Designing a nanobody against a Moumouvirus ankyrin repeat protein

The target, an ankyrin repeat protein from Moumouvirus or possibly one domain of it: MNSKNYFIVVEHNTFLEKKYDFTNKISEYQNNITDLFMDKDILHIYPVEYLCRFLDRGDIIYKVIFPIDNSSFNLIKHPEKEIYIANLITLGKVYCLSKRRTWKYLMSLGMNIRLDNDDALITVCSRGYLKIAKFLIKNGADINTRGSAKHHNKGMALAVAVFGNHLETTKYLIENGVKFDEGILNIAKVKGDIRLRNYLNSLNTNK

The starting binder, a nanobody: QVQLVESGGGLVQPGRSLRLSCAASGYSSDRAILAWYRQAPGKQRELVASIIWNNNTIYADSVKGRFTISRDNGKNTVYLQMNSLKPEDTAVYYCNVFGSDYWGQGTQVTVSS

Folding the sequences together gives this model.
């Protein structure tokens, strides 16, 4: 079930064609792979097993369809990252990352929801996708994850939920044992909706 | 291990500008929350500005419209552009990878005539 399913990740308001032919644009780079992968007009394609690494790039995904029988088809891997480019792409079905059925489907294809120290949980908390956060935690994600970055605070999911002003997600995390500190309160003091600030302050003053 | 080095502080007159820099090393994710804090004599350290990996920013009300936090493409450097400085901005400024125990040694900003 591995490595045969590819997706793109985009924001929901992104205009996309049904089909793409990047053959001429790819040939313009003449083996300069670094510049090729920096071209924002060429779609980046992600294998499902590593998809959780790239979910900060949008809130919807499209399944990618390759014309593998076409002798002109060319799939190019980034030398250091799990990112691909293809000269011939057809976009298939669209899926919303806010929907549990999307995550269930992707997991059935081999998506690793625990990839990069539960980065996916941090992403969905930053977006306020409470139903998805609950789903990930029930499926083994560490609610106290620090994400992929070294030495981050044990409350990274909480920090991004507060940064995003997501009251209900914040409540859920705290009610389920996420520890918070003065740093979280500082974000709430300068960012949040009055209800979020009042909620967090009430917990800090609770004797 | 994360190391943070602040620079760019100094003594300036009210209304002038400074640009603070923080060079960070040892952190390995594009998905960090970066922050500038300040601490004036006799006061608690307070958050001044923060930037998340998607370039969303927050600012303390006292600095909105005057300060701009930014990060450099492809470098582990975060900046604080401080315009229209006031005596109330006098403090030691620290950068921090949000939520970590890692702090720089700070850089002094003094706004005085």
């Amino acid at each position: 079930m591995n490595s045969k399913n590819y997706f793109i990740v985009v924001e929901h308001n992104t205009f996309l064609e049904k089909k793409y032919d990047f053959t001429n644009k790819i040939s313009e780079y003449q083996n300069n792979i670094t510049d090729l992968f920096m071209d924002k007009d060429i779609l980046h394609i992600y294998p499902v097993e590593y998809l959780c690494r790239f979910l900060d790039r949008g809130d919807i995904i499209y399944k990618v369809i390759f014309p593998i029988d076409n002798s002109s088809f060319n799939l190019i891997k980034h030398p250091e990252k799990e990112i691909y480019i293809a000269n011939l792409i057809t976009l298939g079905k669209v899926y919303c990352l806010s929907k549990r059925r999307t995550w269930k489907y992707l997991m059935s294809l081999g998506m690793n929801i625990r990839l990069d120290n539960d980065d996916a949980l941090i992403t969905v908390c930053s977006r306020g996708y409470l139903k998805i956060a609950k789903f990930l935690i029930k499926n083994g994600a560490d609610i106290n994850t620090r994400g992929s970055a070294k030495h981050h605070n044990k409350g990274m999911a909480l920090a991004v939920a507060v940064f995003g002003n997501h009251l209900e997600t914040t409540k859920y995390l705290i009610e389920n044992g996420v520890k918070f500190d003065e740093g979280i309160l500082n974000i709430a003091k300068v960012k949040g909706d009055i209800r979020l600030r009042n909620y967090l302050n009430s917990l800090n003053t609770n004797k | 291990q994360v190391q943070l080095v602040e620079s760019g502080g100094g003594l300036v007159q009210p209304g002038r500008s400074l640009r603070l820099s923080c060079a960070a090393s040892g952190y390995s994710s594009d998905r960090a929350i970066l922050a500038w804090y300040r601490q004036a004599p006799g006061k608690q350290r307070e958050l001044v500005a923060s930037i998340i990996w998607n370039n969303n920013t927050i600012y303390a009300d006292s600095v909105k419209g005057r300060f701009t936090i930014s990060r450099d493409n492809g470098k582990n450097t975060v900046y604080l552009q401080m315009n229209s400085l006031k005596p109330e901005d006098t403090a030691v400024y620290y950068c921090n990878v949000f939520g970590s125990d890692y702090w720089g040694q700070g850089t002094q900003v003094t706004v005085s005539s």

The site is a largely hydrophobic helical surface, including target M156, A159, V160, F163, I187 and V190, together with the polar D119 and T123 and a loop spanning S148 to G155. The nanobody meets it with its binding loops, CDR1 to CDR3, and part of its framework.

All structures and binding outcomes here come from computation, and none has been measured. Numbering is sequential along each chain and follows no antibody scheme. Mutations are always in the binder, and each variant is built on and compared with the reference, the best design so far.

What is the predicted net effect on binding when the starting design takes D30→H?

Result: a net gain. In CDR1, D30 has no lasting contact, whereas histidine brushes target R53, D56, D119 and S148. Removing a negative charge near target aspartates may matter more than these light touches. The backbone of binder G26 also gains a hydrogen bond to target H151. This variant becomes the reference.

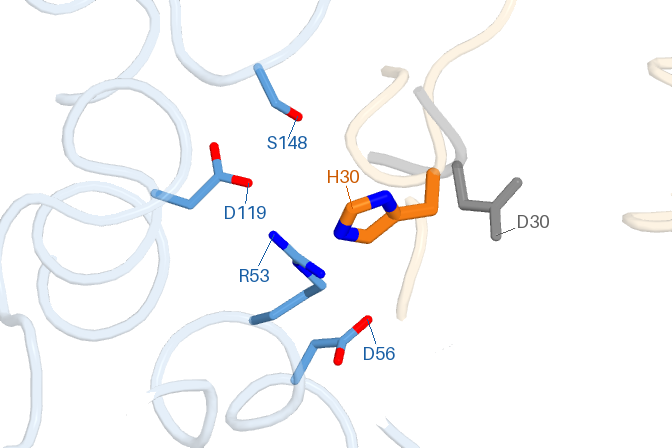
D30→H, with the old side chain in gray, the new one in orange, and target R53, D56, D119 and S148 in blue. Here and below, any dashes link polar atoms that lie close in one sampled model; the text goes by what most predictions agree on, which may be fewer bonds.

Would R31→M + I58→S + S100→L be expected to help or hurt the interaction?

Result: hurt. In CDR1, methionine trades a salt bridge with target D119 and a hydrogen bond to T123 for packing against I122 and T123. In CDR2, serine 58 loses target I187 and V190, while in CDR3 leucine 100 finds no stable partner. This variant alone cannot apportion the blame, and the reference stands.

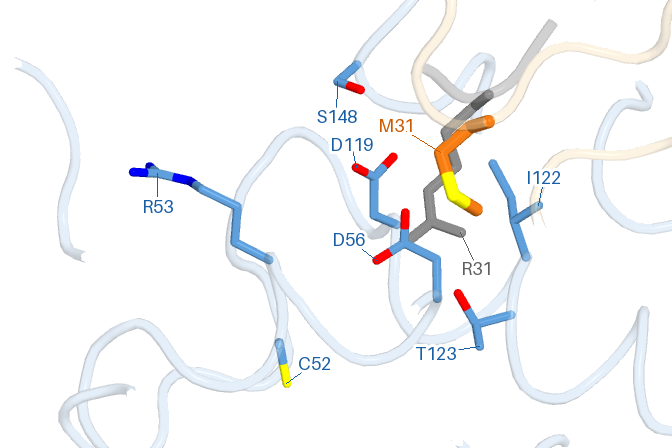
R31→M beside target D56, D119, I122 and T123.

Is I33→T + S50→R + S100→R predicted to strengthen or weaken binding?

Result: predicted to weaken it greatly. In the reference, binder I33 lies against target M156 and F163, binder S50 also meets F163, and binder S100 grazes target N153. The variant cannot be placed reliably on the target, so there are no new contacts to interpret.

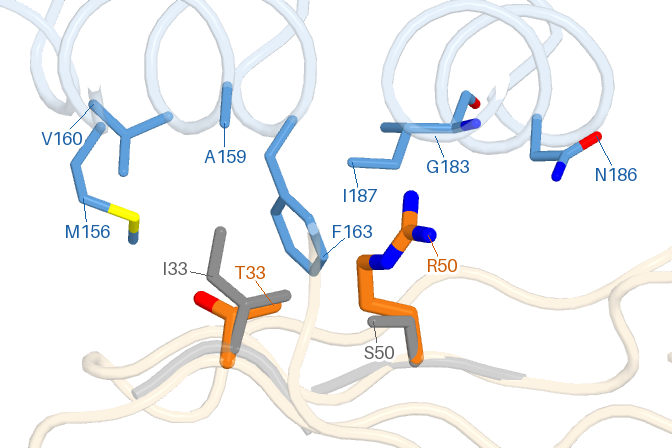
I33→T + S50→R laid onto the earlier design's pose, near target M156, F163 and I187.

What does S50→R alone do to the computed affinity?

Result: lowers it sharply. Again no dependable bound arrangement emerges, so this CDR2 mutation could account for the previous loss by itself. The space beside target F163 probably admits a small serine more easily than a long, charged arginine.

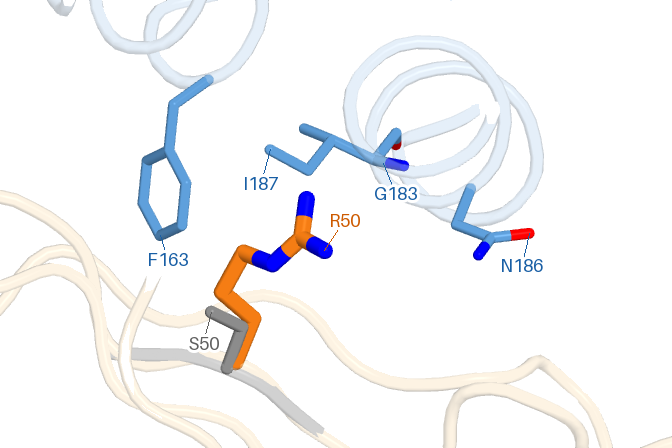
S50→R laid onto the earlier design's pose, near target F163, G183, N186 and I187.

What is the modelled binding consequence of I58→S alone?

Result: reduced binding. Isoleucine rests against target F163, I187, V190 and K191, and serine keeps only K191. The likely cost is leaving this hydrophobic patch uncovered, which may also explain the earlier loss involving I58→S.

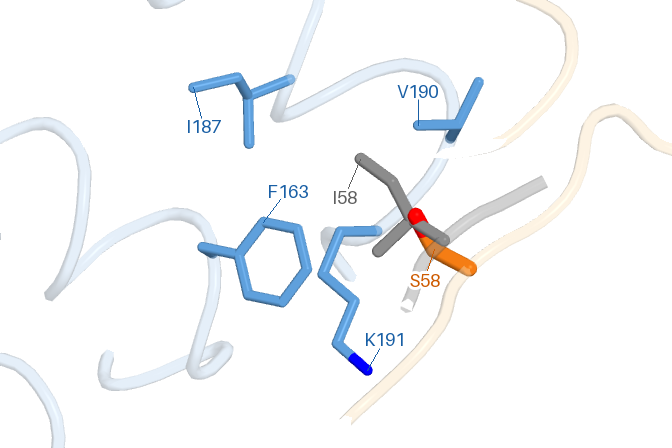
I58→S beside target F163, I187, V190 and K191.

Is the R31→K variant predicted to be a poorer binder than the reference?

Result: yes, a poorer binder. Lysine preserves the salt bridge with target D119 and the hydrogen bond to T123, so the local contacts do not explain the drop. Elsewhere, binder V2 and G26 both let go of target H151, which may contribute.

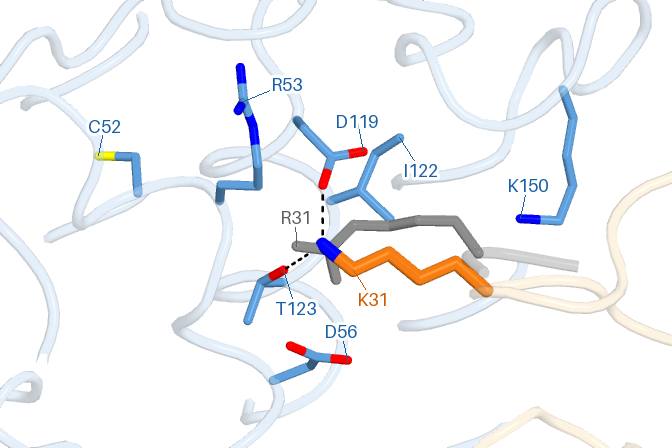
R31→K beside target D56, D119 and T123.

What net effect does N56→L have on predicted binding?

Result: a net loss. Both side chains at this CDR2 position lean on target F163, so the extra hydrophobicity brings no new partner. Binder L47 loses target V190 and binder I52 loses target V160, suggesting that leucine disturbs the surrounding fit.

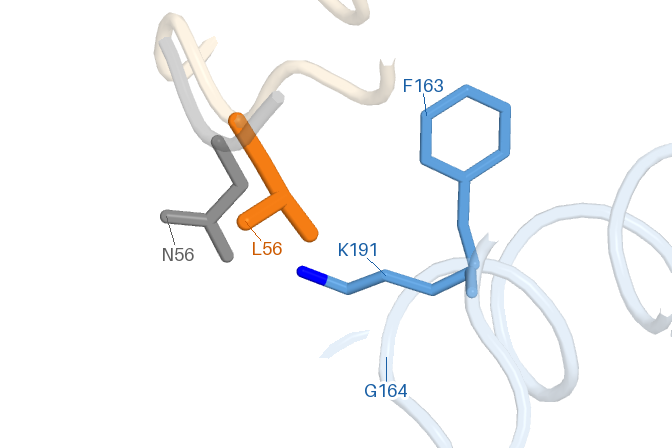
N56→L beside target F163, G164 and K191.

Would N56→S + F98→Y + S100→L help or hurt the modelled interaction?

Result: help, by a large margin. In CDR3, F98 sits against target A159, G183, I184 and I187. Tyrosine gives up I187 but adds K154, M156 and a hydrogen bond to D181, plausibly through its new hydroxyl. Leucine 100 now lies against target H151 and H152, and serine 56 eases away from target F163.

The tyrosine is an attractive explanation, but no mutation is isolated here, and S100→L has also appeared in a losing combination. All three pass into the new reference.

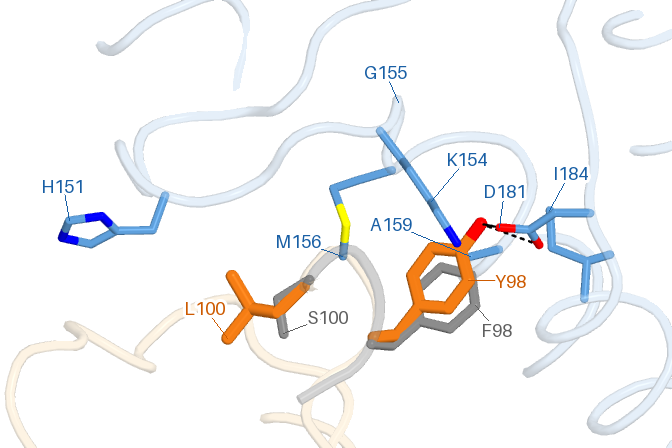
F98→Y + S100→L beside target H151, K154, M156, A159 and D181.

Is R31→M on this reference predicted to strengthen or weaken binding?

Result: neither; predicted binding stays about the same. Methionine gives up the salt bridge with target D119 and the hydrogen bond to T123, and settles against I122 and T123. Nonpolar packing appears to compensate, so a charge is not essential in this background. The reference keeps R31.

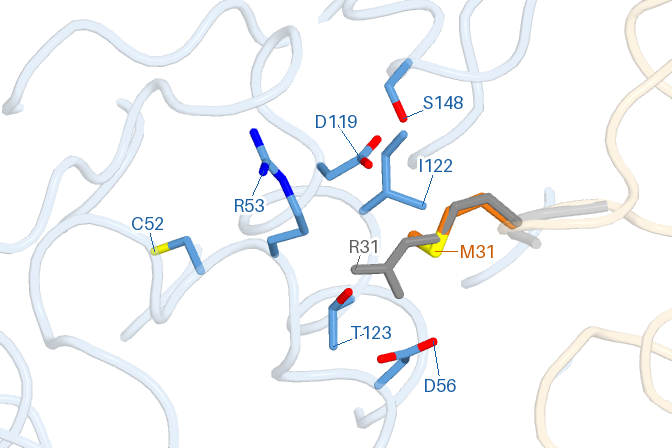
R31→M beside target D56, D119, I122 and T123.

What does S50→N + T57→H + G99→R do to the expected affinity?

Result: lowers it greatly. Arginine 99 gains a salt bridge with target D181 but lacks glycine's backbone-to-backbone hydrogen bond with target N153. Asparagine 50 presses closer to target F163, histidine 57 only skims it, and binder I33 loses target V160 and F163. Either crowding at F163 or an altered CDR3 backbone could be responsible; a new salt bridge does not guarantee a gain.

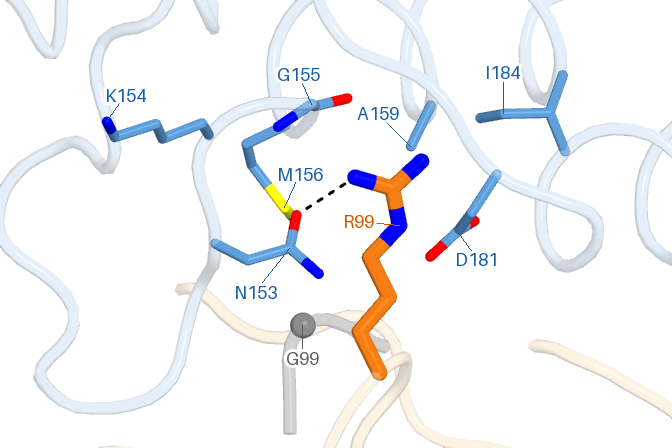
G99→R beside target N153, K154 and D181.

What is the predicted consequence of I58→S in the current reference?

Result: greatly reduced binding. Serine stays in touch with target F163, V190 and K191 but loses I187. Binder Y98 also loses its hydrogen bond to target D181, and binder W53 parts from target I122. Isoleucine may therefore help seat the wider interface.

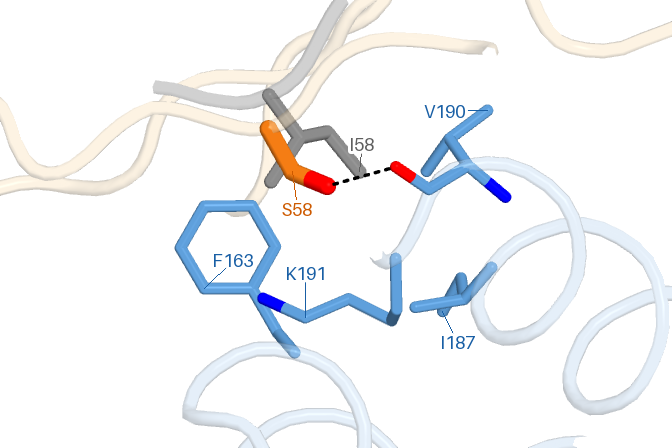
I58→S beside target F163, I187, V190 and K191.

Is G26→S + S28→A + T57→D computed to give a poorer binder than the reference?

Result: no, an equivalent one. Position 26 loses its backbone hydrogen bond to target H151, position 28 loses a faint contact with target A149, and position 57 still grazes target F163. These peripheral positions seem tolerant, but the mutations are not kept.

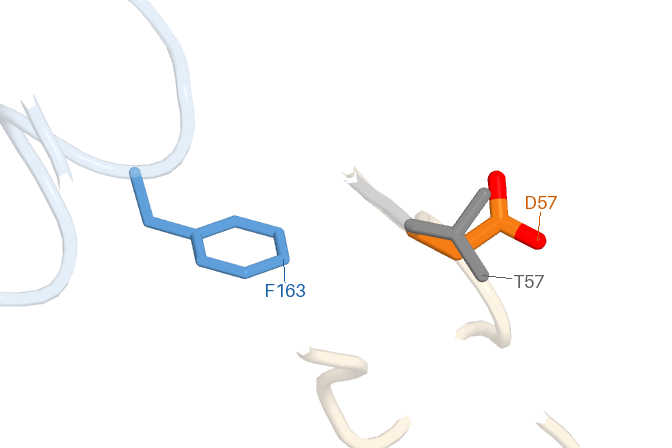
T57→D beside target F163.

What is the net effect on modelled binding when the reference takes I51→P?

Result: a large net loss. Binder I51 hardly reaches target F163, yet the variant has no reliable placement on the target. Proline restricts the backbone and lacks an amide hydrogen, so it may distort the strand leading into the CDR2 loop.

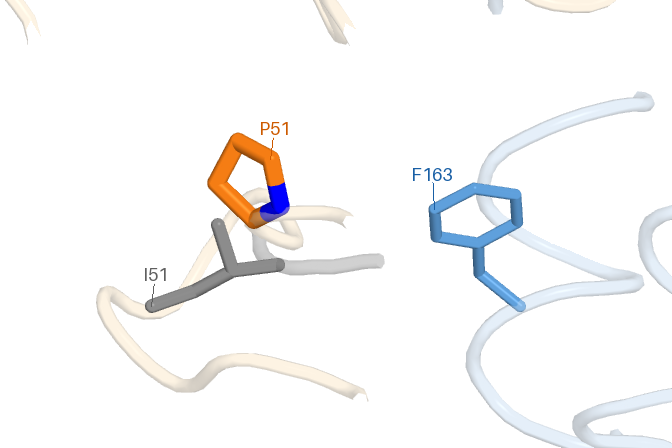
I51→P beside target F163.

Would I52→M be expected to help or hurt the interaction?

Result: hurt. Methionine keeps target F163 and reaches V160 as well. However, binder I33 loses target A159 and V160, and binder Y98 loses its hydrogen bond to target D181. The longer side chain may gain its contact at its neighbours' expense.

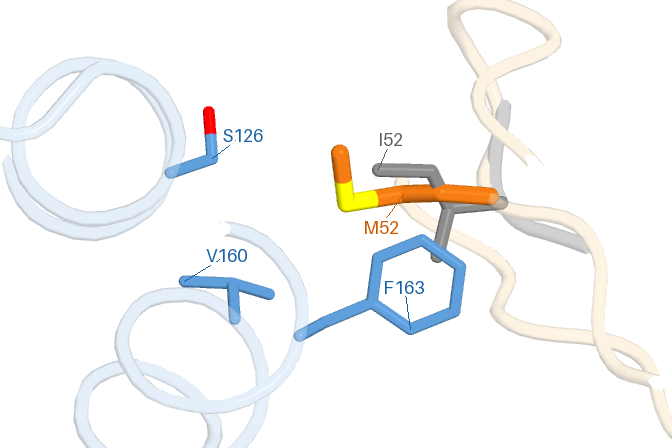
I52→M beside target S126, V160 and F163.

Is D101→W predicted to strengthen or weaken binding?

Result: predicted to weaken it greatly. In CDR3, D101 forms a hydrogen bond with target N153, while tryptophan finds no lasting partner. The backbone bond between binder G99 and target N153 also disappears. Binder Y98 picks up a hydrogen bond to N153, apparently too little to replace the original arrangement.

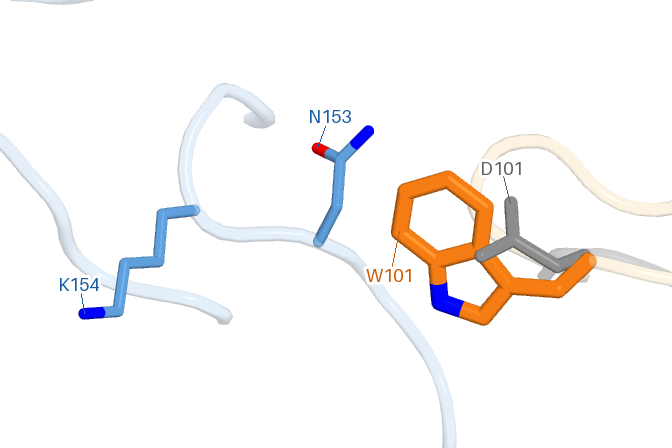
D101→W beside target N153 and K154.

What does I33→L do to the predicted affinity?

Result: raises it. Isoleucine contacts target M156, A159, V160 and F163. Leucine keeps only A159 of these and reaches target I187, which binder I58 relinquishes. Binder R31 also gains a hydrogen bond to the backbone of target R53. The different branching may fit more comfortably, though the contacts do not settle why. This variant becomes the reference.

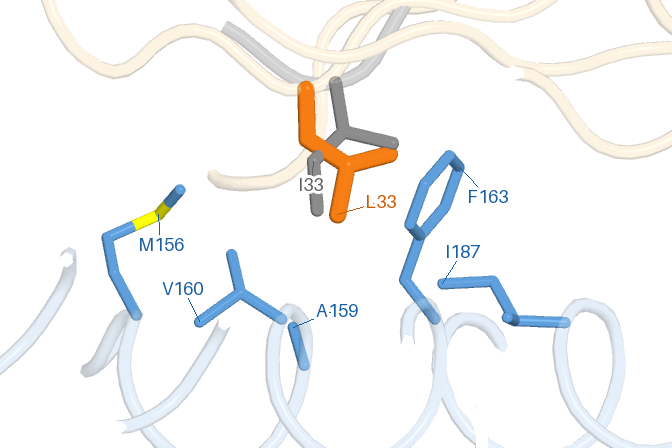
I33→L beside target M156, A159, V160, F163 and I187.

The best design overall carries D30→H + I33→L + N56→S + F98→Y + S100→L and is predicted to bind far better than the start.

Its sequence: QVQLVESGGGLVQPGRSLRLSCAASGYSSHRALLAWYRQAPGKQRELVASIIWNNSTIYADSVKGRFTISRDNGKNTVYLQMNSLKPEDTAVYYCNVYGLDYWGQGTQVTVSS

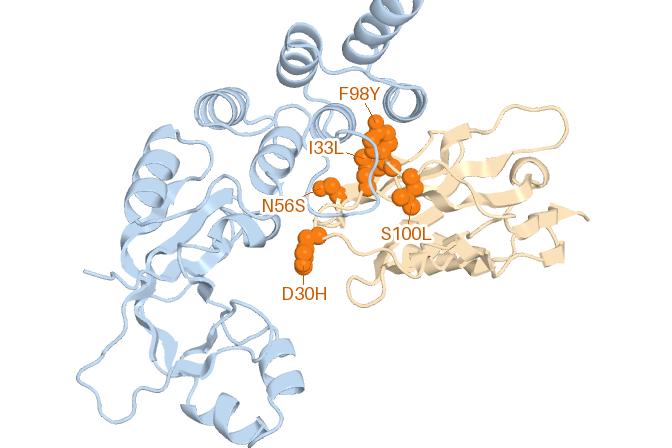
The whole final complex, with the target in pale blue, the binder in pale orange and the side chains that differ from the start as orange spheres.

What, then, does this target want from a binder? The predictions favor well-fitted hydrophobic side chains over its helices: binder L33 on target A159 and I187, binder I52 on target F163, and binder I58 on target F163 and V190. Binder L47 and W53 extend this cover, though neither is varied.

At the target's loops, they favor a CDR3 that combines packing with hydrogen bonds. Binder Y98 bonds to target D181, binder G99 and D101 hold target N153, and binder L100 rests on target H151, although Y98 and L100 are supported only as a set with S56. In CDR1, histidine is preferred to aspartate at position 30, and position 31 does well with arginine, tolerates methionine and fares worse with lysine.

The predictions argue against serine at binder position 58, arginine for the small serine at 50, proline at 51, methionine at 52, leucine at 56 and tryptophan at 101. Around target F163 especially, they suggest that shape matters more than added length or hydrophobicity.